# Reading a nanobody interface on a MucBP domain

The target is a MucBP domain-containing protein from Fructilactobacillus, possibly a single domain of it: MGPRQRVTASQTIIVHYQDTDGKAIEGLSDKQITGEVGDPYVIDTPDDVPGYKYQKSTIPLQGTFTADQSAVVTYQKNQ

The starting binder is a 126-residue nanobody: QVQLVESGGGLVQAGGSLRLSCAASGRTSSINAMGWFRQAQGKEREFVATIVLRVDYTYYTNSVKGRFTISRDDATNTVYLQMNSLKPEDTAIYYCAAILAGTASALRDEDSYYYWGQGTQVTVSS

Co-folded model of the target and the binder:
């Protein structure tokens, strides 16, 4: 029998990328990342998304896992 | 496509120092973080340290804090791991790895790292 069966006492962040109207952004799909409490994460905000620029995020773009949560990363359409 | 090439490994006595280098070439704008993992014989590969390139953030596993320092030279697309106060338990193959730009990543998780070097051996003798 291997030494460990439980691997995933871990927390999940689901990252939703959307425009200011809450609509999906072509070419920038949602992400899911998993880590143990206290582990560091980073959410990249690419600046080469055609027709858009980064506006804001509902959680810090760099931080540590604390609990299951969602992040909403908003991009603004260029005029 | 990015290639990562490690250098600087070798044999060193306990208490000594080595500096590892990881040179990135190719489409280096496609990476957001570079870090180091290591694998001792008979053990799983483990996270050592990482530096996030877009922000000024570094993170170290506990066993190397205060002894290892990760740094970067953007002009040469190179990341360094300065290893001081080396111990026999630091003996391992050290791998450079990189996280793609445009992702969200758990920095300790090797599955977050897309590009990998071939590794460089570090041996610390007593």
């Amino acid at each position: 029998m291997g030494p460990r069966q439980r691997v995933t006492a871990s927390q999940t962040i689901i990252v939703h990328y959307q425009d200011t109207d809450g609509k999906a952004i072509e070419g920038l799909s949602d992400k899911q990342i998993t880590g143990e409490v206290g582990d560091p994460y980073v959410i990249d905000t690419p600046d080469d998304v055609p027709g858009y620029k980064y506006q804001k995020s509902t959680i810090p773009l760099q931080g540590t896992f604390t609990a299951d949560q969602s992040a909403v990363v908003t991009y603004q359409k260029n005029q | 496509q990015v290639q990562l090439v490690e250098s600087g490994g070798g044999l060193v006595q306990a208490g000594g120092s080595l500096r590892l280098s990881c040179a990135a070439s190719g489409r280096t704008s496609s990476i957001n973080a570079m870090g180091w993992f290591r694998q001792a014989q008979g053990k799983e590969r483990e996270f050592v340290a990482t530096i996030v390139l877009r922000v000024d953030y570094t993170y170290y596993t506990n066993s190397v804090k205060g002894r290892f320092t990760i740094s970067r030279d953007d002009a040469t697309n190179t990341v360094y791991l300065q290893m001081n106060s080396l111990k026999p338990e630091d003996t391992a193959i050290y791998y450079c790895a990189a996280i793609l730009a445009g992702t969200a990543s758990a920095l300790r998780d090797e599955d977050s790292y897309y590009y990998w070097g071939q590794g460089t051996q570090v041996t610390v003798s007593s």

The site centres on the target's strand from Gly38 to Ile43 and the loop from Asp44 to Asp47, with neighbouring strands supplying Ile33, Gln62 and Phe65. The binder's CDR3 runs alongside, pairing backbone to backbone with target Pro40, Val42 and Asp44, while CDR1 and CDR2 add side-chain contacts. Numbering is sequential along each chain, with no antibody scheme applied.

All structures and binding effects here are computed, not measured. Each mutant is made from the current lead, the best design so far, and compared with it.

## 1. Leu107Tyr

Binder Leu107, in CDR3, packs against target Pro40, Tyr41 and Val42 and shares a backbone hydrogen bond with Pro40. What happens with an aromatic side chain here?

Result: Predicted affinity is much lower, and the starting design remains the lead. No reliable pose emerges, so the new contacts are unknown. A rigid ring may fit poorly where leucine nestles against the strand.

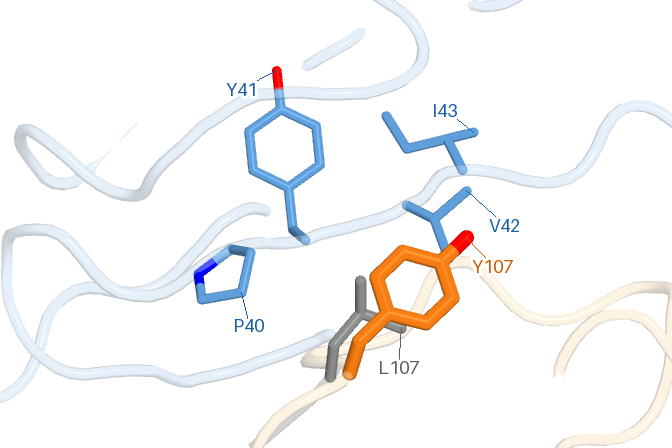
Leu107Tyr is overlaid on the earlier pose near target Pro40 to Ile43, with the old side chain gray, the new one orange and target residues blue. In every panel, a dashed line is a polar contact in that particular model; only those that persist from model to model count as bonds in the text.

## 2. Val55Thr

Binder Val55, in CDR2, has no consistent contact with the target. Does it matter if one methyl group becomes a hydroxyl?

Result: The substitution is predicted to strengthen binding, and this mutant becomes the current lead. Thr55 packs against target Gln62 and hydrogen-bonds to it, while binder Asn32 gains a hydrogen bond to target Asp44. Threonine probably helps by offering the glutamine a polar partner while keeping valine's shape.

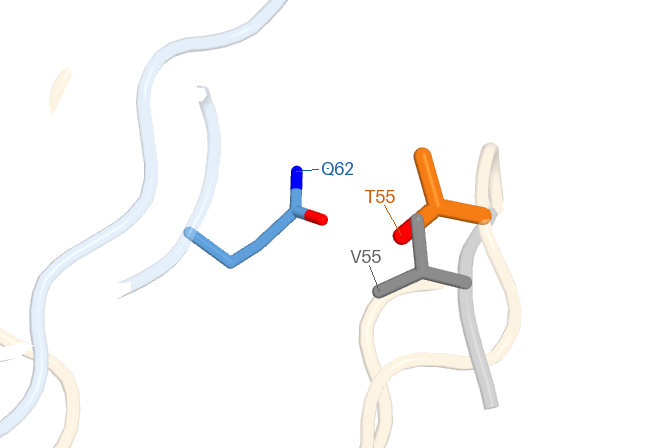
Val55Thr is shown with target Gln62.

## 3. Tyr57Phe

In the current lead, binder Tyr57 of CDR2 rests against target Gln62. How much does its hydroxyl contribute?

Result: Predicted affinity is essentially unchanged, and the lead keeps tyrosine. Phe57 rests on Gln62 too, suggesting that the ring supplies the useful contact.

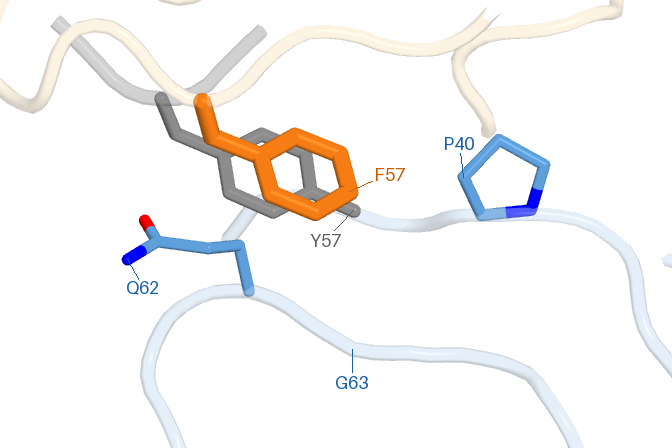
Tyr57Phe is shown with target Pro40, Gln62 and Gly63.

## 4. Thr55Asp

Binder Thr55 packs against target Gln62 and hydrogen-bonds to it. Can a carboxylate do the same job?

Result: This mutant is predicted to bind far more weakly, so threonine stays. Asp55 has no lasting target contact. Binder Asn32 also loses its hydrogen bond to target Asp44, and binder Leu107 its packing on target Tyr41. Aspartate lacks threonine's hydrogen-bond donor, and its charge may be unwelcome near an acidic site.

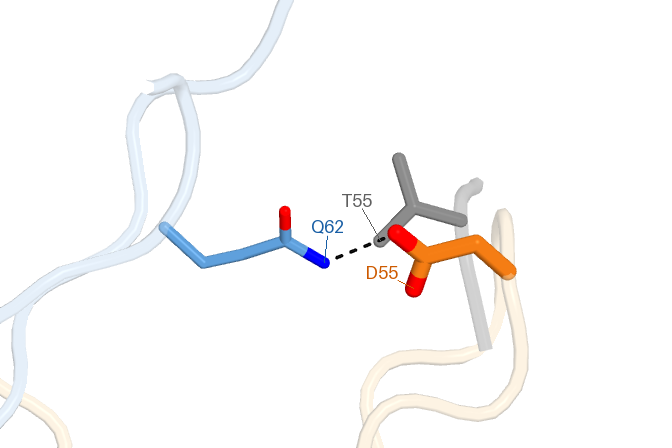
Thr55Asp is shown with target Gln62.

## 5. Asn32Ser

Binder Asn32, in CDR1, lies against target Asp44 and hydrogen-bonds to it. What does a smaller polar residue do?

Result: Predicted affinity is lower, and the lead is unchanged. Ser32 only grazes Asp44, and the salt bridge from binder Arg54 to that aspartate disappears. Serine is probably too short to fill asparagine's place.

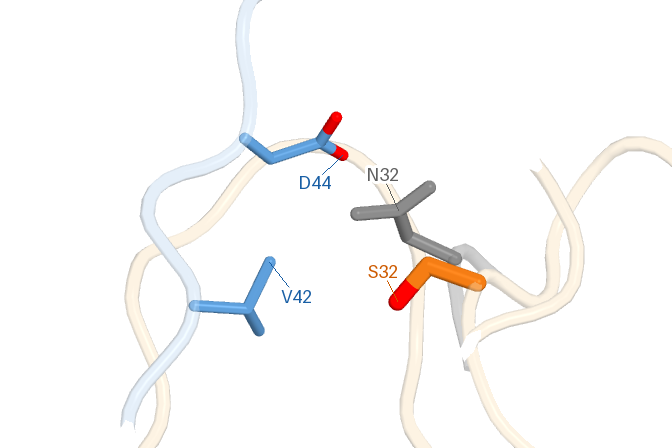
Asn32Ser is shown with target Val42 and Asp44.

## 6. Asn32Tyr

What if the same asparagine, with its packing and hydrogen bond to target Asp44, gives way to a large ring?

Result: The substitution is predicted to weaken binding, so Asn32 stays. Tyr32 packs on target Val42 and Asp44 without the hydrogen bond. Binder Val52 loses contact with Val42, and binder Leu107 with target Tyr41. The ring seems to gain its contact at its neighbours' expense.

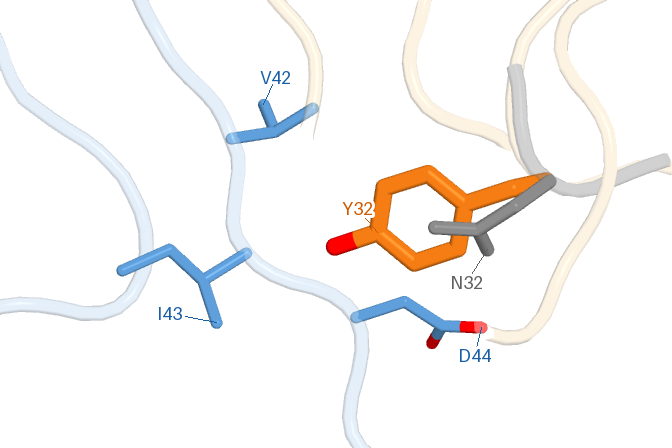
Asn32Tyr is shown with target Val42, Ile43 and Asp44.

## 7. Leu107Tyr

Binder Leu107 still lies along target Pro40, Tyr41 and Val42. How does tyrosine fare here with Thr55 present?

Result: Again predicted affinity is much lower, and leucine is retained. The complex has no dependable pose, so the gain in CDR2 apparently cannot offset this change in CDR3.

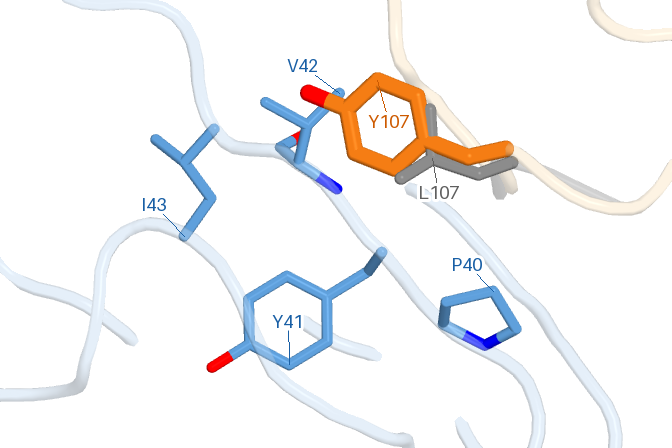
Leu107Tyr is overlaid on the earlier pose near target Pro40 to Ile43.

## 8. Tyr57Asn

Binder Tyr57 sets its ring against target Gln62. How does a small amide compare beside that glutamine?

Result: Predicted affinity falls sharply, and the lead stands. Yet Asn57 both touches Gln62 and hydrogen-bonds to it, so the contacts alone do not explain the loss. Since phenylalanine is tolerated, the broad aromatic surface is probably what matters.

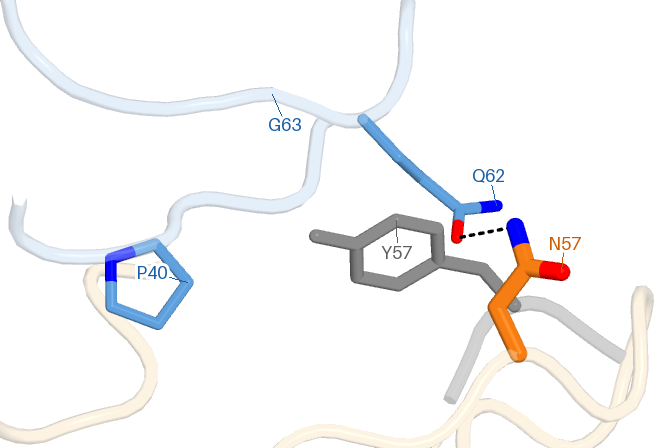
Tyr57Asn is shown with target Pro40, Gln62 and Gly63.

## 9. Gly102Thr

Binder Gly102, in CDR3, hydrogen-bonds to target Asp44 through its backbone. What follows from adding a branched side chain?

Result: The mutant is predicted to bind much more weakly and is set aside. Thr102 merely brushes target Asp44 and Pro46. Binder Thr103 gains a backbone hydrogen bond to Asp44, and Tyr57 reaches target Pro40. However, binder Asn32 loses its packing on Asp44, Arg54 its salt bridge there, and Val52 its contact with target Val42. The loop may need glycine's small size or flexibility.

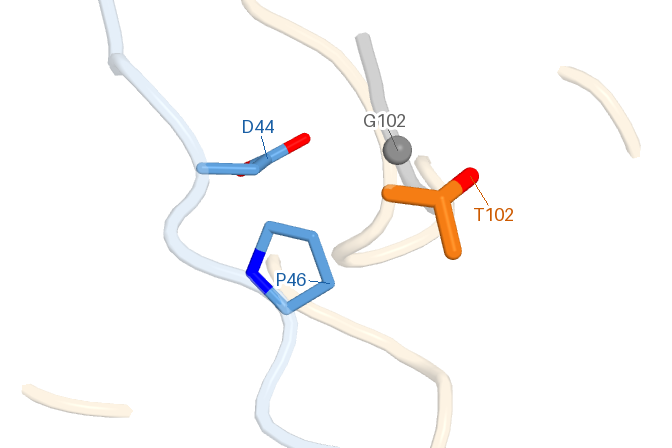
Gly102Thr is shown with target Asp44 and Pro46.

## 10. Gly102Glu

And what if that glycine, with its backbone bond to target Asp44, becomes a longer, acidic residue?

Result: This too is predicted to weaken binding greatly, and glycine stays. Glu102 makes only glancing contact with target Lys31 and Asp44. Binder Tyr57 reaches target Pro40, but binder Arg54 loses a salt bridge it makes to target Asp47 in the lead. Charge repulsion may contribute, though neutral threonine's similar outcome points to the loss of glycine itself.

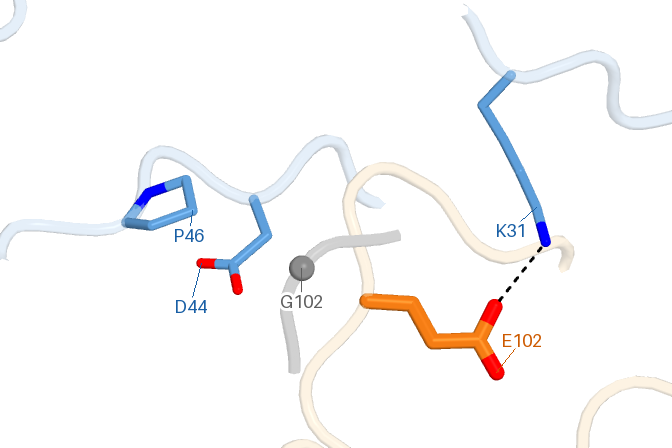
Gly102Glu is shown with target Lys31, Asp44 and Pro46.

## 11. Leu107His

Binder Leu107 covers target Pro40, Tyr41 and Val42. How does histidine, a smaller ring than tyrosine, behave there?

Result: Predicted affinity is far lower, with no trustworthy pose, and the lead keeps leucine. Both rings tried are flat and partly polar, so this patch probably prefers an aliphatic side chain.

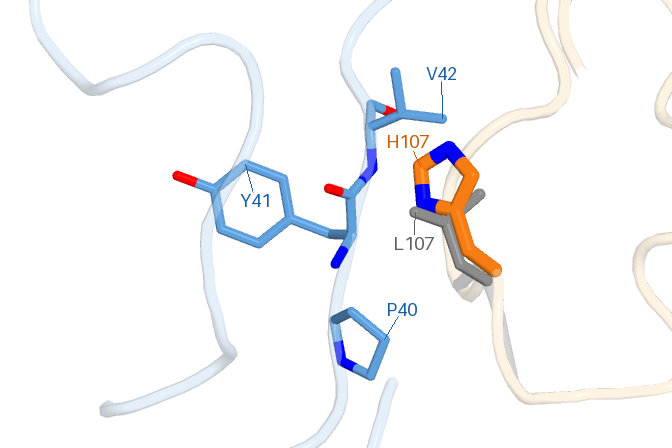
Leu107His is overlaid on the earlier pose near target Pro40, Tyr41 and Val42.

## 12. Ala101Gln

Binder Ala101, in CDR3, hardly reaches target Asp44. What does a longer, neutral polar side chain bring?

Result: Predicted affinity is lower, so alanine remains. Gln101 still scarcely contacts Asp44, which loses its hydrogen bond from binder Asn32 and its salt bridge from binder Arg54. Glutamine appears to disturb existing partners without supplying a replacement.

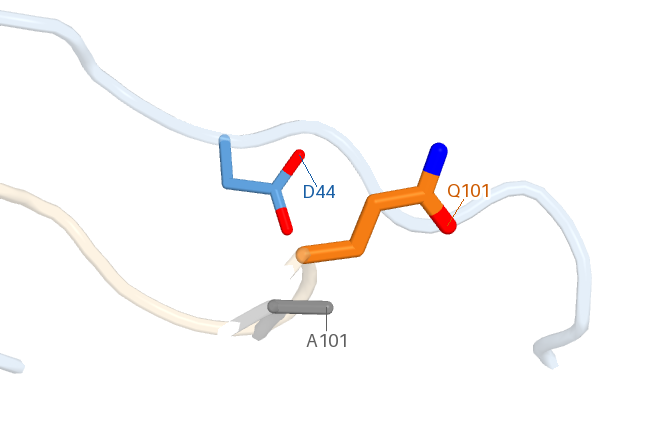
Ala101Gln is shown with target Asp44.

## 13. Arg54Val

Binder Arg54, in CDR2, forms salt bridges with target Asp44 and Asp47. What happens with a short hydrophobic residue instead?

Result: The substitution is predicted to weaken binding severely and is not kept. Val54 makes no persistent target contact, and binder Asn32 loses its hydrogen bond to Asp44. Arginine's reach and positive charge likely anchor CDR2 to this acidic loop.

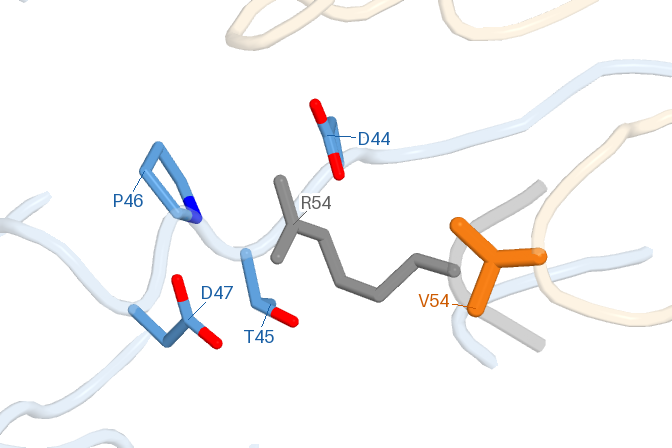
Arg54Val is shown with target Asp44 to Asp47.

## 14. Ala101Arg

Binder Ala101 sits just at the edge of contact with target Asp44. What does a long, positively charged side chain do here?

Result: Predicted affinity is higher, and the current lead now carries Val55Thr + Ala101Arg. Arg101 packs on Asp44, forms a salt bridge with it and hydrogen-bonds to the backbone of target Thr45. This seems to outweigh losing the bonds from binder Asn32 to Asp44 and from binder Arg54 to target Asp47. The contrast with glutamine suggests that charge, perhaps with extra reach, is decisive.

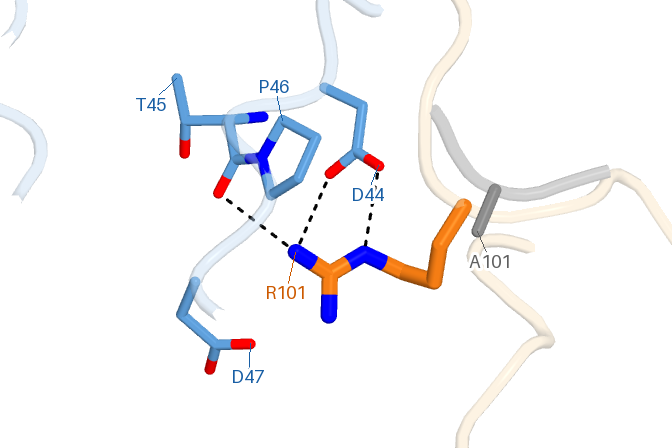
Ala101Arg is shown with target Asp44 to Asp47.

## 15. Ala104Ile

Binder Ala104, in CDR3, tucks against target Ile33 and Ile43. How does a larger hydrophobic residue suit those neighbours?

Result: Predicted affinity drops steeply, and alanine stays. Ile104 touches both isoleucines plus target Val15, Lys31 and Gln32. Binder Arg54 trades target Asp44 for Asp47, and binder Arg101 also gains a salt bridge to Asp47. The added bulk probably shifts the loop, so more contacts need not mean a better fit.

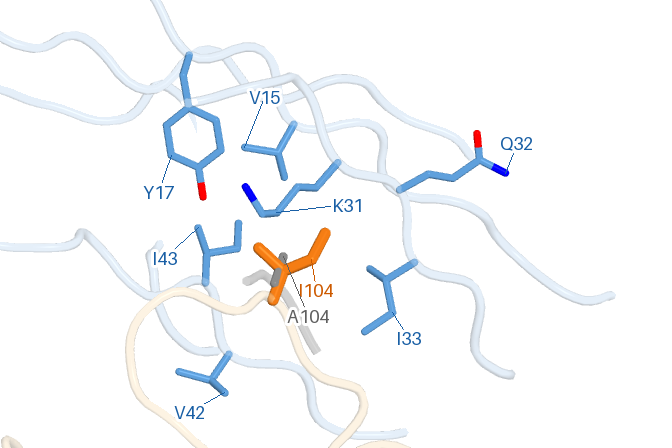
Ala104Ile is shown with target residues including Val15, Lys31, Gln32, Ile33 and Ile43.

## 16. Tyr57Phe

Binder Tyr57 still leans on target Gln62. Does its hydroxyl matter now that Arg101 is present?

Result: There is no appreciable change in predicted affinity, and tyrosine is retained. Phe57 packs on target Pro40 as well as Gln62, while binder Arg54 loses its salt bridge to target Asp44. Once more, either ring appears adequate.

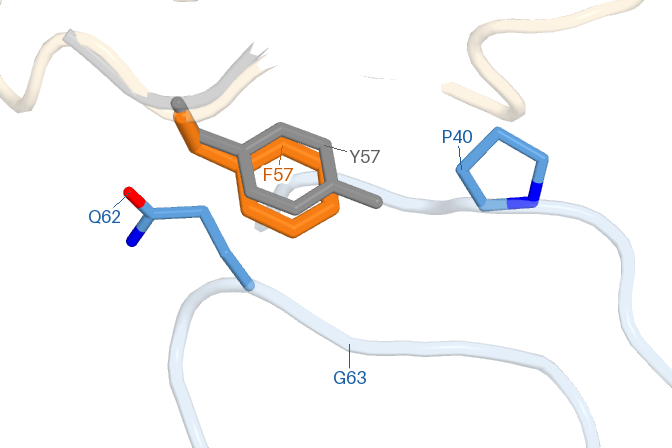
Tyr57Phe is shown with target Pro40, Gln62 and Gly63.

## 17. Asn32Met

In the current lead, binder Asn32 packs on target Asp44 without a hydrogen bond. Would a flexible nonpolar side chain serve?

Result: Predicted affinity is lower, and Asn32 remains. Met32 touches target Val42 as well as Asp44, so lost contacts are not the explanation. Taken with serine and tyrosine, this suggests that a medium-sized polar residue best suits the space beside the aspartate.

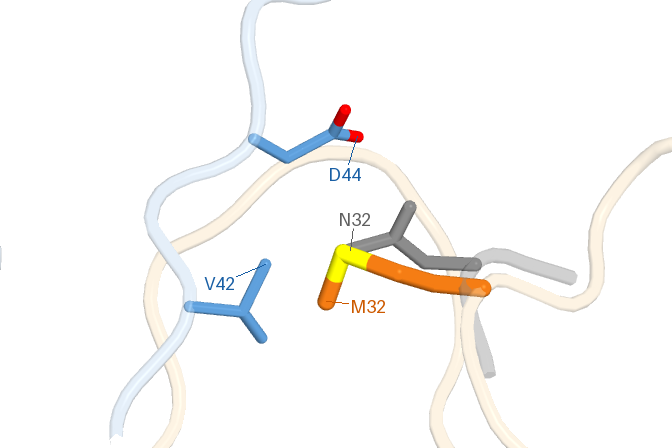
Asn32Met is shown with target Val42 and Asp44.

## 18. Ala106Asn

Binder Ala106, in CDR3, packs against target Phe65. What happens when its methyl group is extended with an amide?

Result: The substitution is predicted to strengthen binding and joins the current lead. Asn106 keeps the Phe65 contact, packs on target Asp39, and hydrogen-bonds to both Asp39 and the backbone of target Thr34. The amide probably satisfies polar groups that alanine cannot engage.

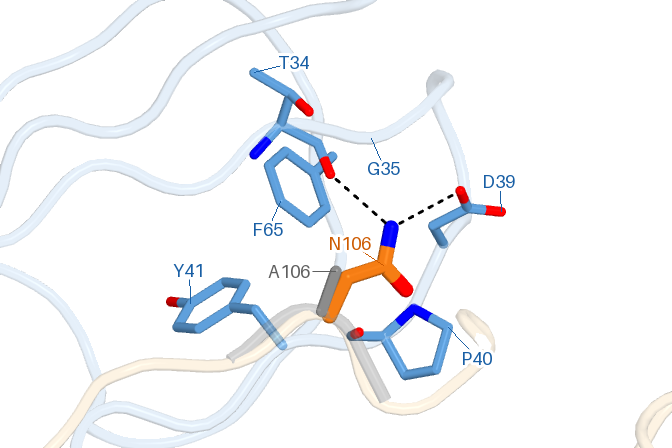
Ala106Asn is shown with target residues including Thr34, Asp39 and Phe65.

## 19. Arg108Lys

Binder Arg108, in CDR3, lies against target Asp39 and Pro40. Does the form of its positive charge matter?

Result: Predicted affinity is about the same, so arginine stays. Lys108 keeps both contacts and adds a salt bridge to Asp39, but binder Asn106 stops packing on that aspartate. The gain and loss may cancel.

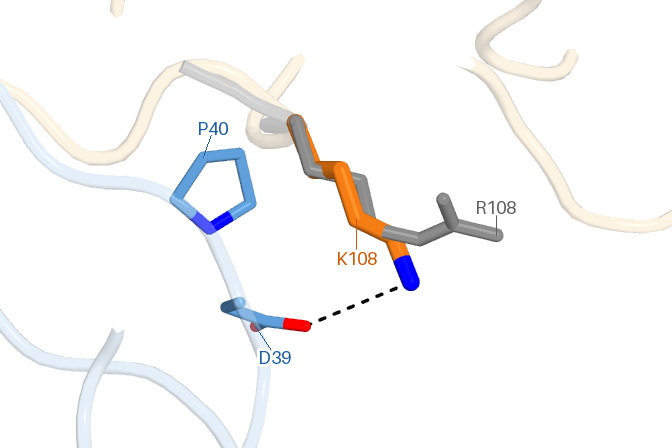
Arg108Lys is shown with target Asp39 and Pro40.

## What this target wants from a binder

The best design is Val55Thr + Ala101Arg + Ala106Asn, with a confidently modelled interface and much higher predicted affinity than the starting nanobody.

Its sequence is: QVQLVESGGGLVQAGGSLRLSCAASGRTSSINAMGWFRQAQGKEREFVATIVLRTDYTYYTNSVKGRFTISRDDATNTVYLQMNSLKPEDTAIYYCAAILRGTASNLRDEDSYYYWGQGTQVTVSS

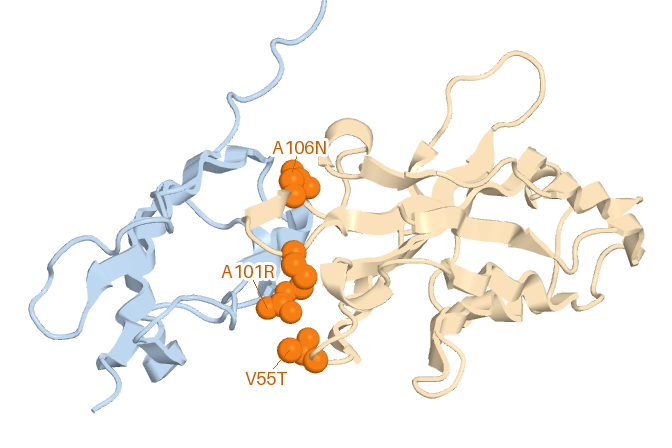
The final complex has the target in pale blue, the binder in pale orange and the side chains that differ from the start as orange spheres.

The predictions favor a CDR3 whose backbone pairs with target Pro40, Val42 and Asp44 through binder Leu107, Ser105 and Thr103. Along this stretch they prefer glycine at 102, a small alanine at 104 against target Ile33 and Ile43, and leucine at 107 over target Pro40 to Val42.

Around that core, they favor matched polar partners. Binder Arg54 and Arg101 meet target Asp44, with Asn32 alongside. Binder Asn106 links target Thr34 and Asp39, and either arginine or lysine suits position 108. At target Gln62, the preferred pair is threonine at binder position 55 and an aromatic ring at 57.

The changes to avoid, by these predictions, are polar rings at 107, side chains at 102, bulk at 104, aspartate at 55, glutamine at 101, and the loss of Asn32, Arg54 or the ring at 57. New contacts appear to help when they leave the fit of the CDR3 backbone intact.